# Substitutions in a minibinder against a Paenibacillus immunity protein

The target was the Immunity protein 30 domain-containing protein from Paenibacillus.

Target sequence: MKYEQFDKLITEMSGENASDDYWYDVGINDALMLLEQFSELDWKVLMDNIIDKSIEWQKRVVYCFGEDNDAREINIVLSLIDTTDKELFEMCIDSLRFLISDKNKDFIINNNELMEKLIVMASLDNMSGKNCREFLNKL

Starting binder sequence: SNMTLPELYAYRAELKAQWNVHFAELEALEAMEQTSDVKHQIKRVLRKFNKLDDKRAEAEAQMAELQ

In silico complex, binder last:
Amino acid sequence: MKYEQFDKLITEMSGENASDDYWYDVGINDALMLLEQFSELDWKVLMDNIIDKSIEWQKRVVYCFGEDNDAREINIVLSLIDTTDKELFEMCIDSLRFLISDKNKDFIINNNELMEKLIVMASLDNMSGKNCREFLNKL
Amino acid sequence: SNMTLPELYAYRAELKAQWNVHFAELEALEAMEQTSDVKHQIKRVLRKFNKLDDKRAEAEAQMAELQ
């Protein structure tokens, strides 16, 4: 399964000795190639397993999202929004900005937990707050 | 941290200069066609912003403690 190759790659890219620069410049391209080849079973296995992965593993995967596969990517991102990790939540929002459309924004609007967290973050006087305010205005 | 107050002022100015560079990058990217490469560059720049905002907040806290 392509999921097994993807899991191995993300695990290597999210380990204690992994380089952020290598991931952003090189590793991401291999990850995106594997995701393009995902069957429906691969997506199901990813969805079923992602919550049990490390925070850094989850960050790598969420960074991949926003390309072509908005329904399945949205559902995976929504499974992660209850995280207490500030950076992971910010990365979820970063990817959601490219996944939402008029056809799917109800998935966001009807998610009360996400909307409550967005409103809290939107109050911050920083870039995360600005991004959240802009995201909320597009809904 | 063992930075003096003048060193913290210089560091804050450096962080602000970096922030302004990333802000210009973000504005340029948001004006472009939103290809896969452009979307990833935006997300990478947003990560740099968040790290800088954290560093700026830490520097402000250290300066407040020394004043």
């Amino acid at each position: 399964m392509k999921y097994e190759q993807f899991d191995k790659l993300i695990t290597e890219m999210s380990g204690e000795n992994a380089s952020d620069d290598y991931w952003y410049d090189v590793g991401i391209n291999d990850a995106l190639m594997l995701l393009e080849q995902f069957s429906e079973l691969d997506w199901k296995v990813l969805m079923d397993n992602i919550i049990d992965k490390s925070i850094e593993w989850q960050k790598r995967v969420v960074y991949c999202f926003g390309e072509d596969n908005d329904a399945r990517e949205i559902n995976i991102v929504l499974s992660l929004i209850d995280t207490t990790d500030k950076e992971l939540f910010e990365m979820c929002i970063d990817s959601l900005r490219f996944l939402i459309s008029d056809k799917n924004k109800d998935f966001i609007i009807n998610n009360n937990e996400l909307m409550e967290k967005l409103i809290v973050m939107a109050s911050l006087d920083n870039m995360s707050g600005k991004n959240c305010r802009e995201f909320l205005n597009k809904l | 941290s063992n930075m003096t107050l003048p060193e913290l002022y210089a560091y804050r100015a450096e962080l602000k200069a970096q922030w302004n560079v990333h802000f210009a990058e973000l504005e340029a990217l948001e004006a472009m066609e939103q290809t896969s490469d452009v979307k990833h560059q935006i997300k990478r720049v947003l990560r740099k912003f968040n790290k800088l905002d954290d560093k700026r907040a830490e520097a402000e806290a250290q300066m407040a403690e020394l004043q």

All structures and outcomes described here were predicted by computation, and none was measured in an experiment.

## Trial 1: L46Q/K51F/D54Y

The starting design served as the first reference, the best design so far. On its second helix, Leu46 rested against target Asp94 and Met127, while Lys51 and Asp54 formed salt bridges with target Asp20 and Lys86, respectively.

The variant ranked far lower and could not be placed reliably on the target. Losing charge pairs along with a hydrophobic contact may have been too costly.

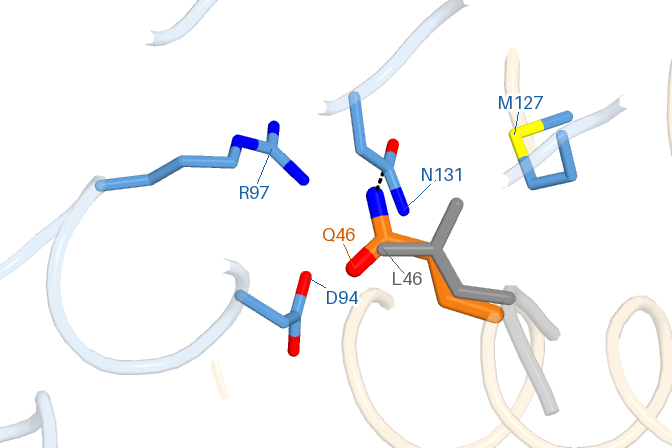
L46Q near target Asp94 and Met127, with the old side chain gray, the new one orange and target residues blue. Here and below, any dashes link polar atoms that lie close in one sampled model; a bond that most other predictions lack is treated as absent in the text.

## Trial 2: S36R/H40F/L46I

Binder Ser36 and His40 both hydrogen-bonded to target Glu67, and the histidine also lay against target Ile28, Leu32 and Tyr63. Binder Leu46 touched target Asp94 and Met127.

Computed binding went up, and this design became the reference. Arg36 reached target Leu32 and paired with target Glu36, while Phe40 settled among target Ile28, Leu32, Tyr63 and Cys64. Ile46 made only glancing contact. A nonpolar ring plausibly suited that largely hydrophobic patch better than histidine, although no substitution was tested alone.

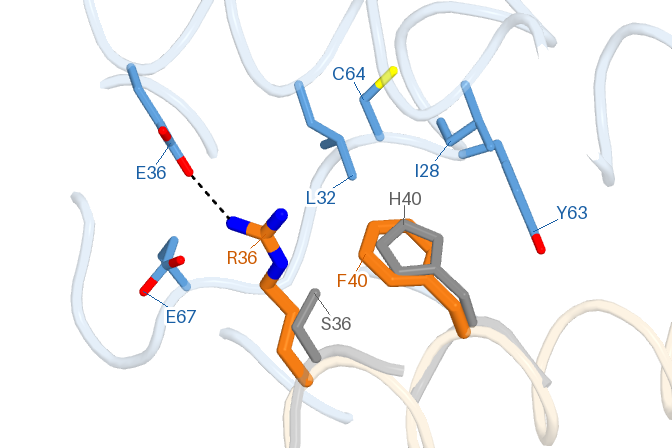
H40F and S36R with target Ile28, Leu32, Glu36, Tyr63, Cys64 and Glu67.

## Trial 3: K39F/I46L/D53N

Binder Lys39 paired with target Asp68 and leaned on target Phe98, while Ile46 grazed the target surface. Binder Asp53 touched target Asn126 and hydrogen-bonded to the backbone of neighboring Met127.

These substitutions were predicted to weaken binding greatly, and no dependable complex emerged. Since leucine had occupied position 46 in the starting design, suspicion fell mainly on the other two changes.

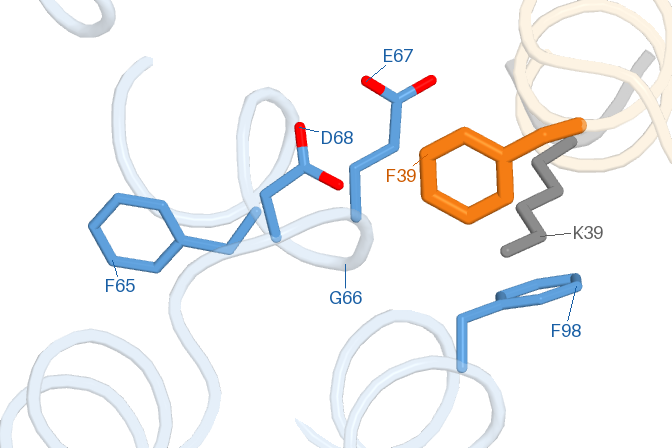
K39F beside target Gly66, Asp68 and Phe98.

## Trial 4: V45T/F49L

Both positions lay on the binder's second helix. Val45 had no lasting contact with the target, and Phe49 rested on target Met127.

The design ranked higher, so both substitutions were carried into the new reference. Leu49 kept the methionine contact, and Thr45 stayed off the interface. Binder Phe23 now met target Met127 and Lys130, Lys51 switched from target Glu87 to Asp20, and Lys39 lost its salt bridge. The smaller leucine may have let both helices settle around the methionine, though a contribution from Thr45 could not be excluded.

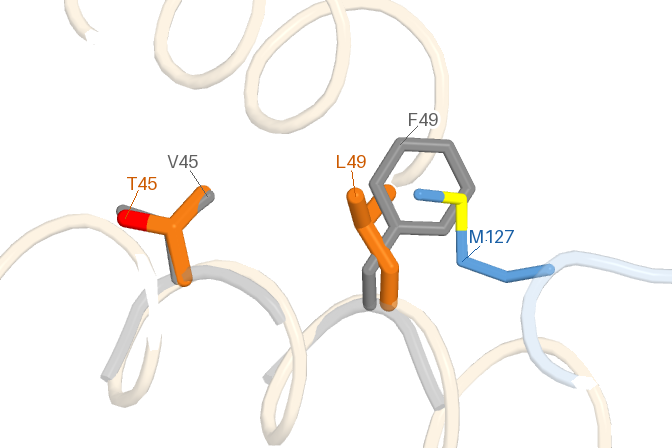
F49L and V45T with target Met127.

## Trial 5: Q34M/K43P/K51A

Gln34, in the binder's loop, brushed target Phe98, and Lys51 paired with target Asp20. Binder Lys43 lay against target Tyr63, Asp94 and Phe98, hydrogen-bonding to target Ser95 and the backbone of Tyr63 and Phe65.

Computed binding fell steeply. Met34 gained firmer contact with target Phe98, but Pro43 made none of the lysine's hydrogen bonds, and Ala51 had no partner. Proline cannot donate such bonds and tends to distort helices, making it the likeliest cause.

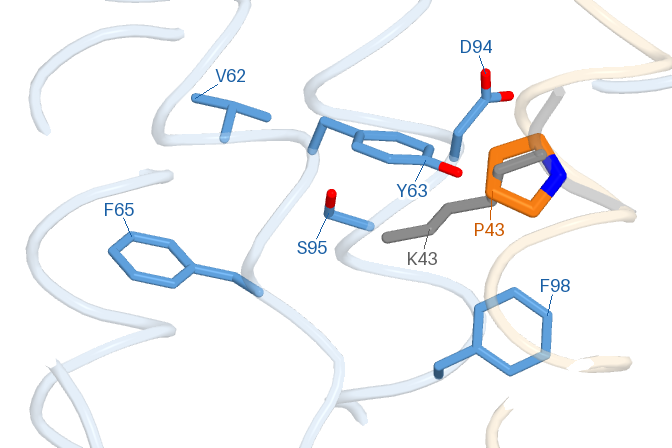
K43P among target Tyr63, Phe65, Asp94, Ser95 and Phe98.

## Trial 6: F40D/K43M/R44D

Binder Phe40 covered the hydrophobic patch around target Ile28, and Lys43 bonded to the target backbone. Binder Arg44 lay on target Tyr24 and formed salt bridges with target Asp21 and Asp25.

The result ranked far below the reference, with no trustworthy binding geometry. Each change was a plausible liability: Asp40 brought charge to a nonpolar site, Met43 lacked lysine's amino group, and Asp44 would have faced like charges.

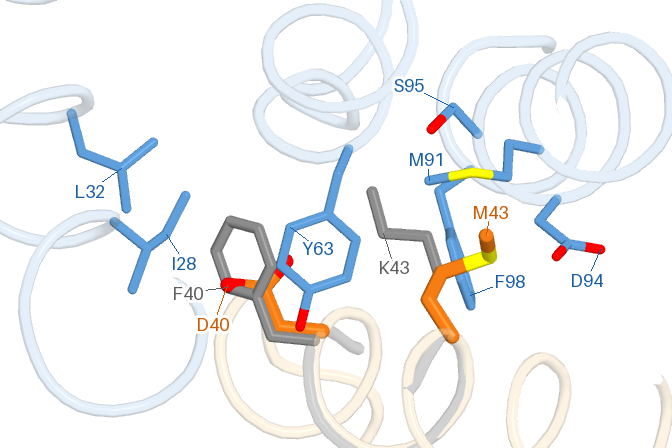
K43M and F40D laid onto the earlier design's pose, near target Ile28, Leu32, Tyr63 and Asp94.

## Trial 7: F23Y/K43Y/R47N

Phe23, on the binder's first helix, touched target Met127 and Lys130, and Lys43 held the target backbone. Binder Arg47 lay over target Met91, pairing with the acidic cluster of target Glu87, Glu90 and Asp94.

A large drop in computed binding followed. The binder shifted, with Tyr43 and Asn47 both hydrogen-bonding to target Glu87, and Tyr23 to target Glu134. These new bonds apparently could not replace those of lysine and arginine, and Phe40 also lost part of its patch.

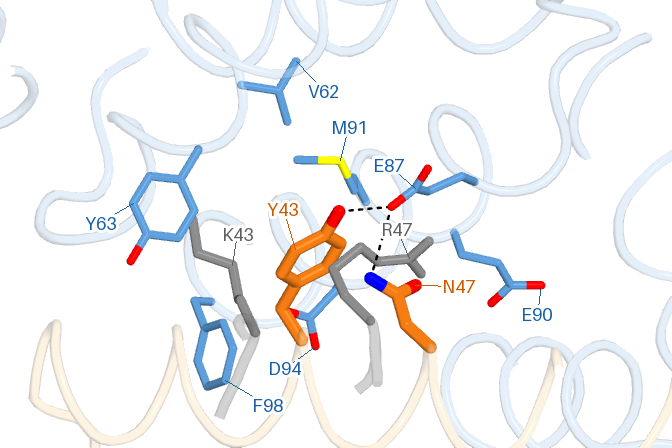
K43Y and R47N with target Tyr63, Glu87, Glu90, Met91 and Asp94.

## Trial 8: I46V/R47Y/L49F

In the reference, Ile46 contacted target Asp94 and Asn131, Arg47 engaged the acidic cluster, and Leu49 sat on target Met127.

This combination ranked much lower. Val46 and Phe49 both touched the methionine, while Tyr47 turned toward target Asp20 and Tyr24. The missing arginine salt bridges offered the simplest explanation, although L49F also undid part of trial 4.

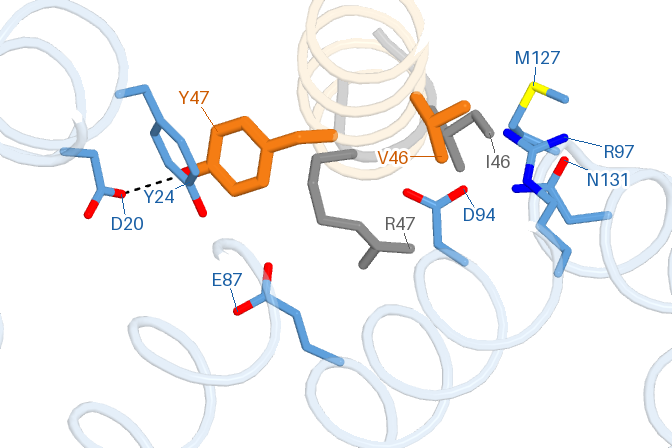
R47Y and I46V with target Asp20, Tyr24, Glu87, Asp94 and Met127.

## Trial 9: K39E/R44K/N50H

Binder Lys39 leaned on target Phe98, and Arg44 bridged target Asp21 and Asp25. Binder Asn50 hydrogen-bonded to target Glu90 and the backbone of target Ser128.

Binding was predicted to weaken sharply. Yet Glu39 still touched the phenylalanine, Lys44 retained target Asp25, and His50 bonded to both of the asparagine's partner residues. The contacts did not readily explain so large a loss, though placing Glu39 near target Glu67 and Asp68 may have introduced repulsion.

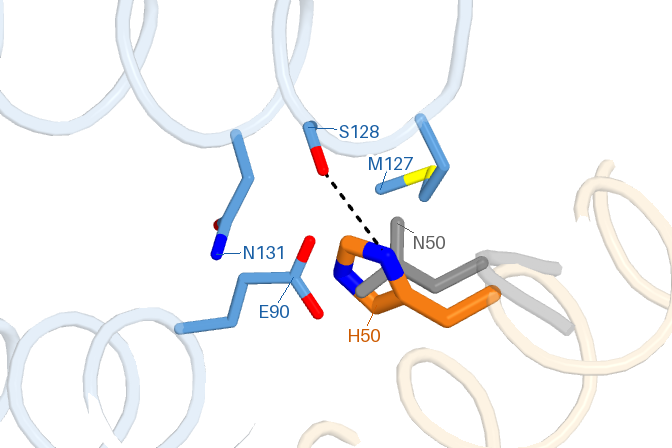
N50H beside target Glu90, Met127 and Ser128.

## Trial 10: E30D/F40I

Glu30, on the binder's first helix, formed a salt bridge with target Arg97. Binder Phe40 spanned target Ile28, Leu32, Tyr63 and Cys64.

The pair ranked lower. Asp30 kept the salt bridge, while Ile40 no longer reached target Leu32 or Cys64. Either the reduced coverage by a beta-branched side chain or the shorter reach of aspartate could have been responsible.

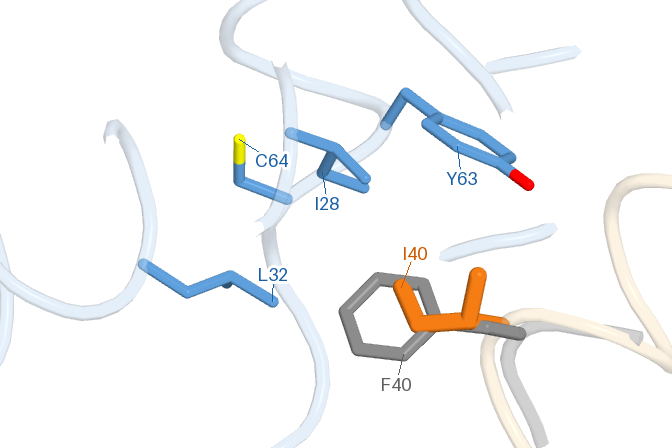
F40I against target Ile28, Leu32, Tyr63 and Cys64.

## Trial 11: F40L/R44F

Binder Phe40 occupied the hydrophobic patch, and one helical turn away Arg44 contacted target Asp21, Tyr24 and Asp25.

Computed binding was essentially unchanged, and the reference was retained. Phe44 kept only the contact with target Tyr24, suggesting that the salt bridges here were replaceable. Leu40 touched the same residues as Ile40 had, so reduced coverage alone probably did not explain trial 10.

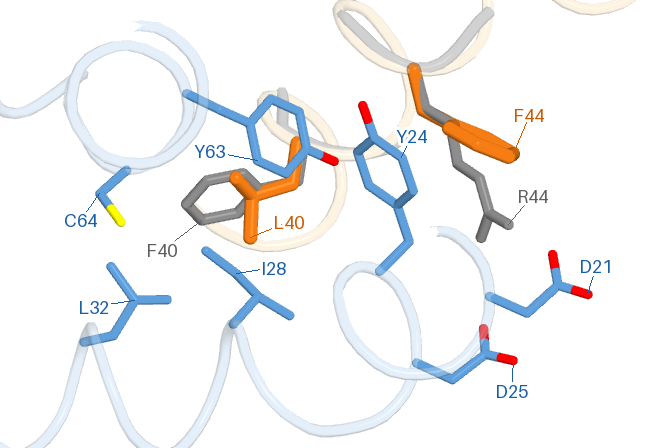
F40L and R44F with target Asp21, Tyr24, Asp25, Ile28 and Tyr63.

## Trial 12: R36K/F40Y

Binder Arg36 paired with target Glu36, and both it and binder Phe40 touched target Leu32.

The variant ranked about level with the reference and was not adopted. Lys36 lost the salt bridge and merely skimmed the target. Tyr40 gave up target Ile28 but hydrogen-bonded to the backbone of target Cys64. The patch seemed to accept another ring of similar size.

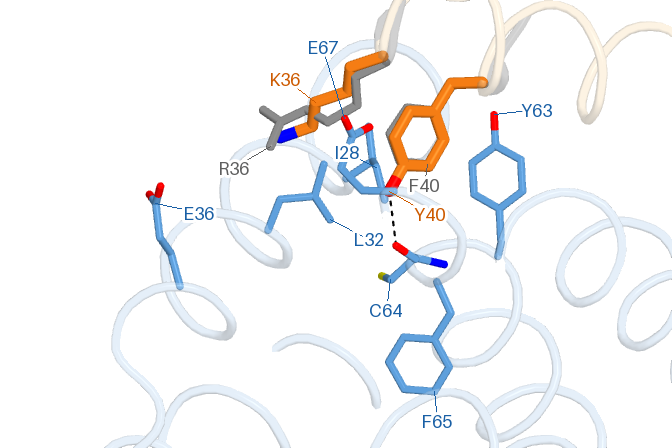
F40Y and R36K with target Ile28, Leu32, Glu36, Tyr63 and Cys64.

## Trial 13: R47Y/L49Q

Binder Arg47 supplied a positive charge to target Glu87, Glu90 and Asp94, while Leu49 lay against target Met127.

Computed binding went down. Gln49 stayed on the methionine, and Tyr47 hydrogen-bonded to target Asp20 while touching target Tyr24 and Glu87. As in trial 8, a neutral ring seemed a poor replacement for arginine beside the acidic cluster, though again it was not the only change.

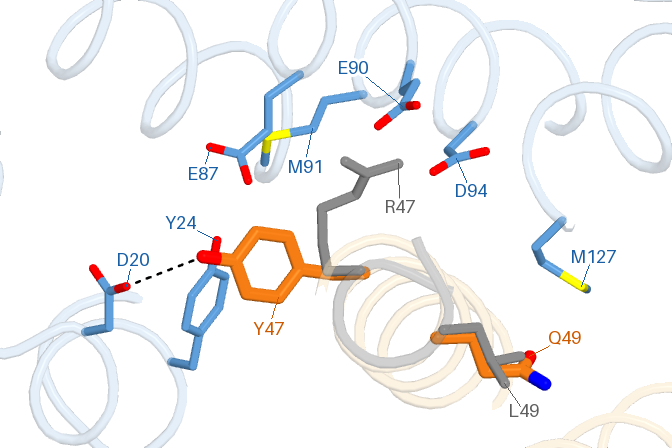
R47Y and L49Q with target Asp20, Tyr24, Glu87, Glu90, Asp94 and Met127.

## Trial 14: E27Q/R36Q/M63I

Binder Glu27 and Met63, one on each helix, had no persistent target partners. Binder Arg36 contacted target Leu32 and Glu36.

The ranking hardly moved, leaving the reference in place. Gln27 and Ile63 remained off the interface, and Gln36 only grazed target Leu32. Together with trial 12, this suggested that the Arg36 salt bridge contributed little.

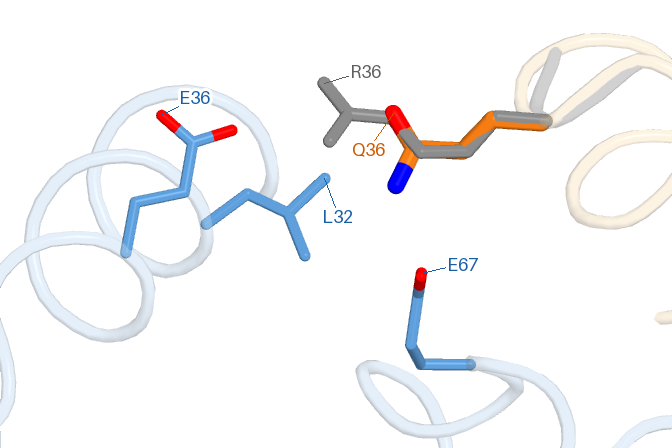
R36Q near target Leu32, Glu36 and Glu67.

## Trial 15: E30D/K43R/D53L

Binder Glu30 paired with target Arg97. Binder Lys43 hydrogen-bonded to the target backbone at Tyr63 and Phe65, as Asp53 did at target Met127.

The substitutions were predicted to weaken binding severely, and the binder's placement became uncertain. Arginine preserved the charge at position 43, but its broader tip may not have fitted the lysine's site. The changes at 30 and 53 could equally have contributed.

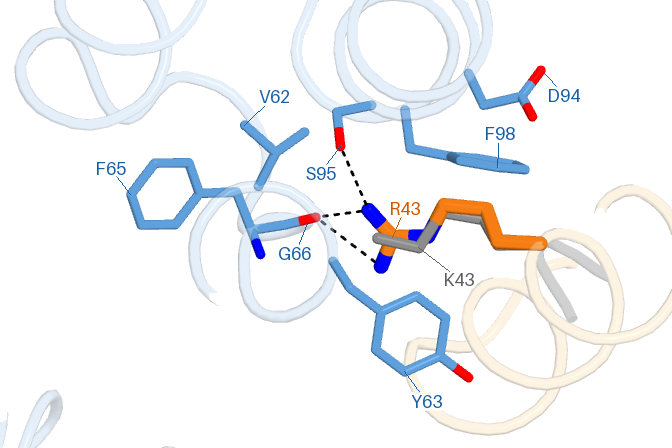
K43R among target Tyr63, Phe65, Asp94, Ser95 and Phe98.

## Trial 16: F23L/E30L/Q34V

On the binder's first helix, Phe23 touched target Met127 and Lys130, and Glu30 engaged target Arg97. In the following loop, Gln34 lightly met target Phe98.

This design fell far down the ranking. Leu23 kept only target Lys130, while Leu30 and Val34 had no steady partners. The unchanged binder Arg47 also lost target Glu90 and Asp94, hinting that the first helix helped position the second.

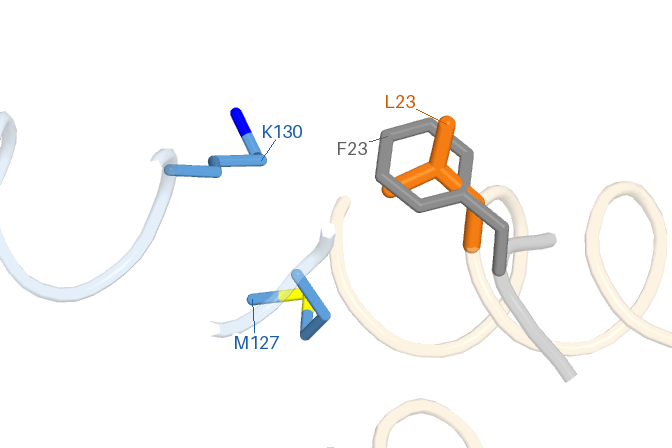
F23L beside target Met127 and Lys130.

## Trial 17: E30D/K39Y

Binder Glu30 and Lys39 contacted adjacent target residues, Arg97 and Phe98 respectively.

Computed binding dropped a long way. Tyr39 added hydrogen bonds to the target backbone at Phe65 and Gly66, but Asp30 lost its partner. Binder Lys43 gained a salt bridge with target Asp94 while losing its bond to the target's Tyr63 backbone and its contact with Phe98. The tyrosine may have crowded that lysine, compounding the loss at position 30.

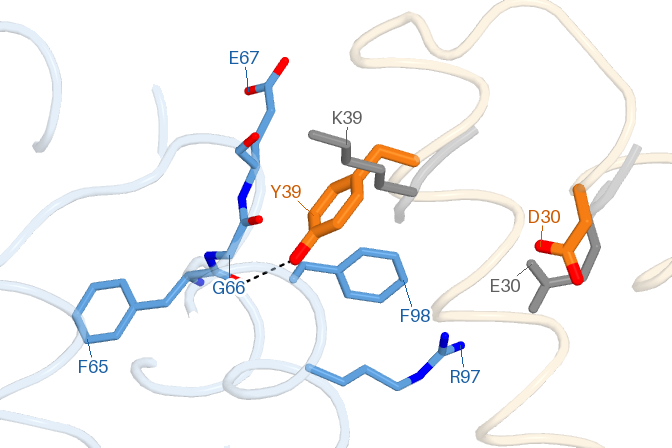
K39Y and E30D with target Phe65, Gly66, Arg97 and Phe98.

## Trial 18: E30V/F40W

Binder Glu30 linked the first helix to target Arg97, and Phe40 linked the second to the hydrophobic patch.

The variant ranked far lower. Val30 made no lasting contact. Trp40 retained target Ile28 and Leu32 and the backbone hydrogen bond, but no longer nestled against target Tyr63 or Cys64. Binder Arg47 left target Glu90 and Asp94 as in trial 16, pointing to the loss of Glu30 as a possible shared cause, though tryptophan's bulk may also have mattered.

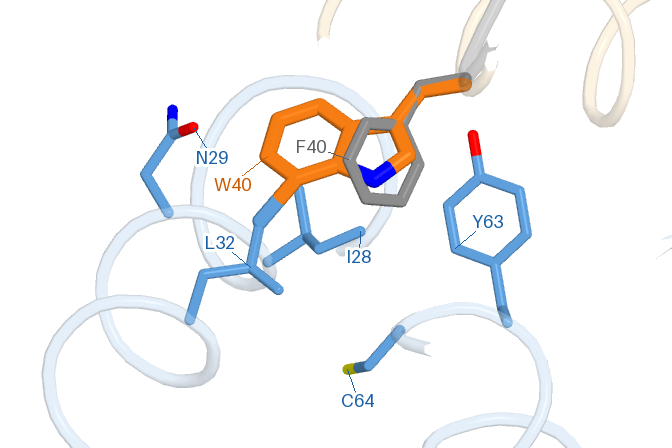
F40W against target Ile28, Leu32, Tyr63 and Cys64.

## The final design

The best design came from trial 4 and carried S36R/H40F/V45T/L46I/F49L. It ranked far higher than the start, and its interface was predicted with confidence.

Final binder sequence: SNMTLPELYAYRAELKAQWNVHFAELEALEAMEQTRDVKFQIKRTIRKLNKLDDKRAEAEAQMAELQ

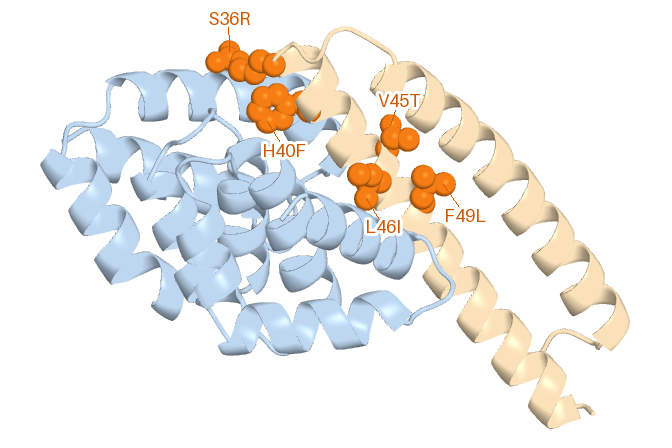
The whole final complex, with the target pale blue, the binder pale orange and side chains that differ from the start as orange spheres.

## What the predictions favored

The predictions favored a second helix presenting Lys43 to the target backbone at Tyr63 and Phe65, and Arg47 to target Glu87, Glu90 and Asp94, supported by first-helix Glu30 opposite target Arg97. Every variant that altered one of these binder residues ranked lower, even with the charge preserved, although each also carried other substitutions.

Nonpolar contacts flanked this charged center. Binder position 40 suited phenylalanine, with leucine and tyrosine tolerated in the combinations tried, while binder Phe23, Leu26 and Leu49 gathered around target Met127. Binder position 36 was permissive, and position 44 accepted phenylalanine against target Tyr24.

On weaker evidence, the predictions favored keeping binder Lys39, Asn50, Lys51, Asp53 and Asp54, and avoiding acids at 39, 40 or 44, tryptophan at 40 and proline within the binding helix.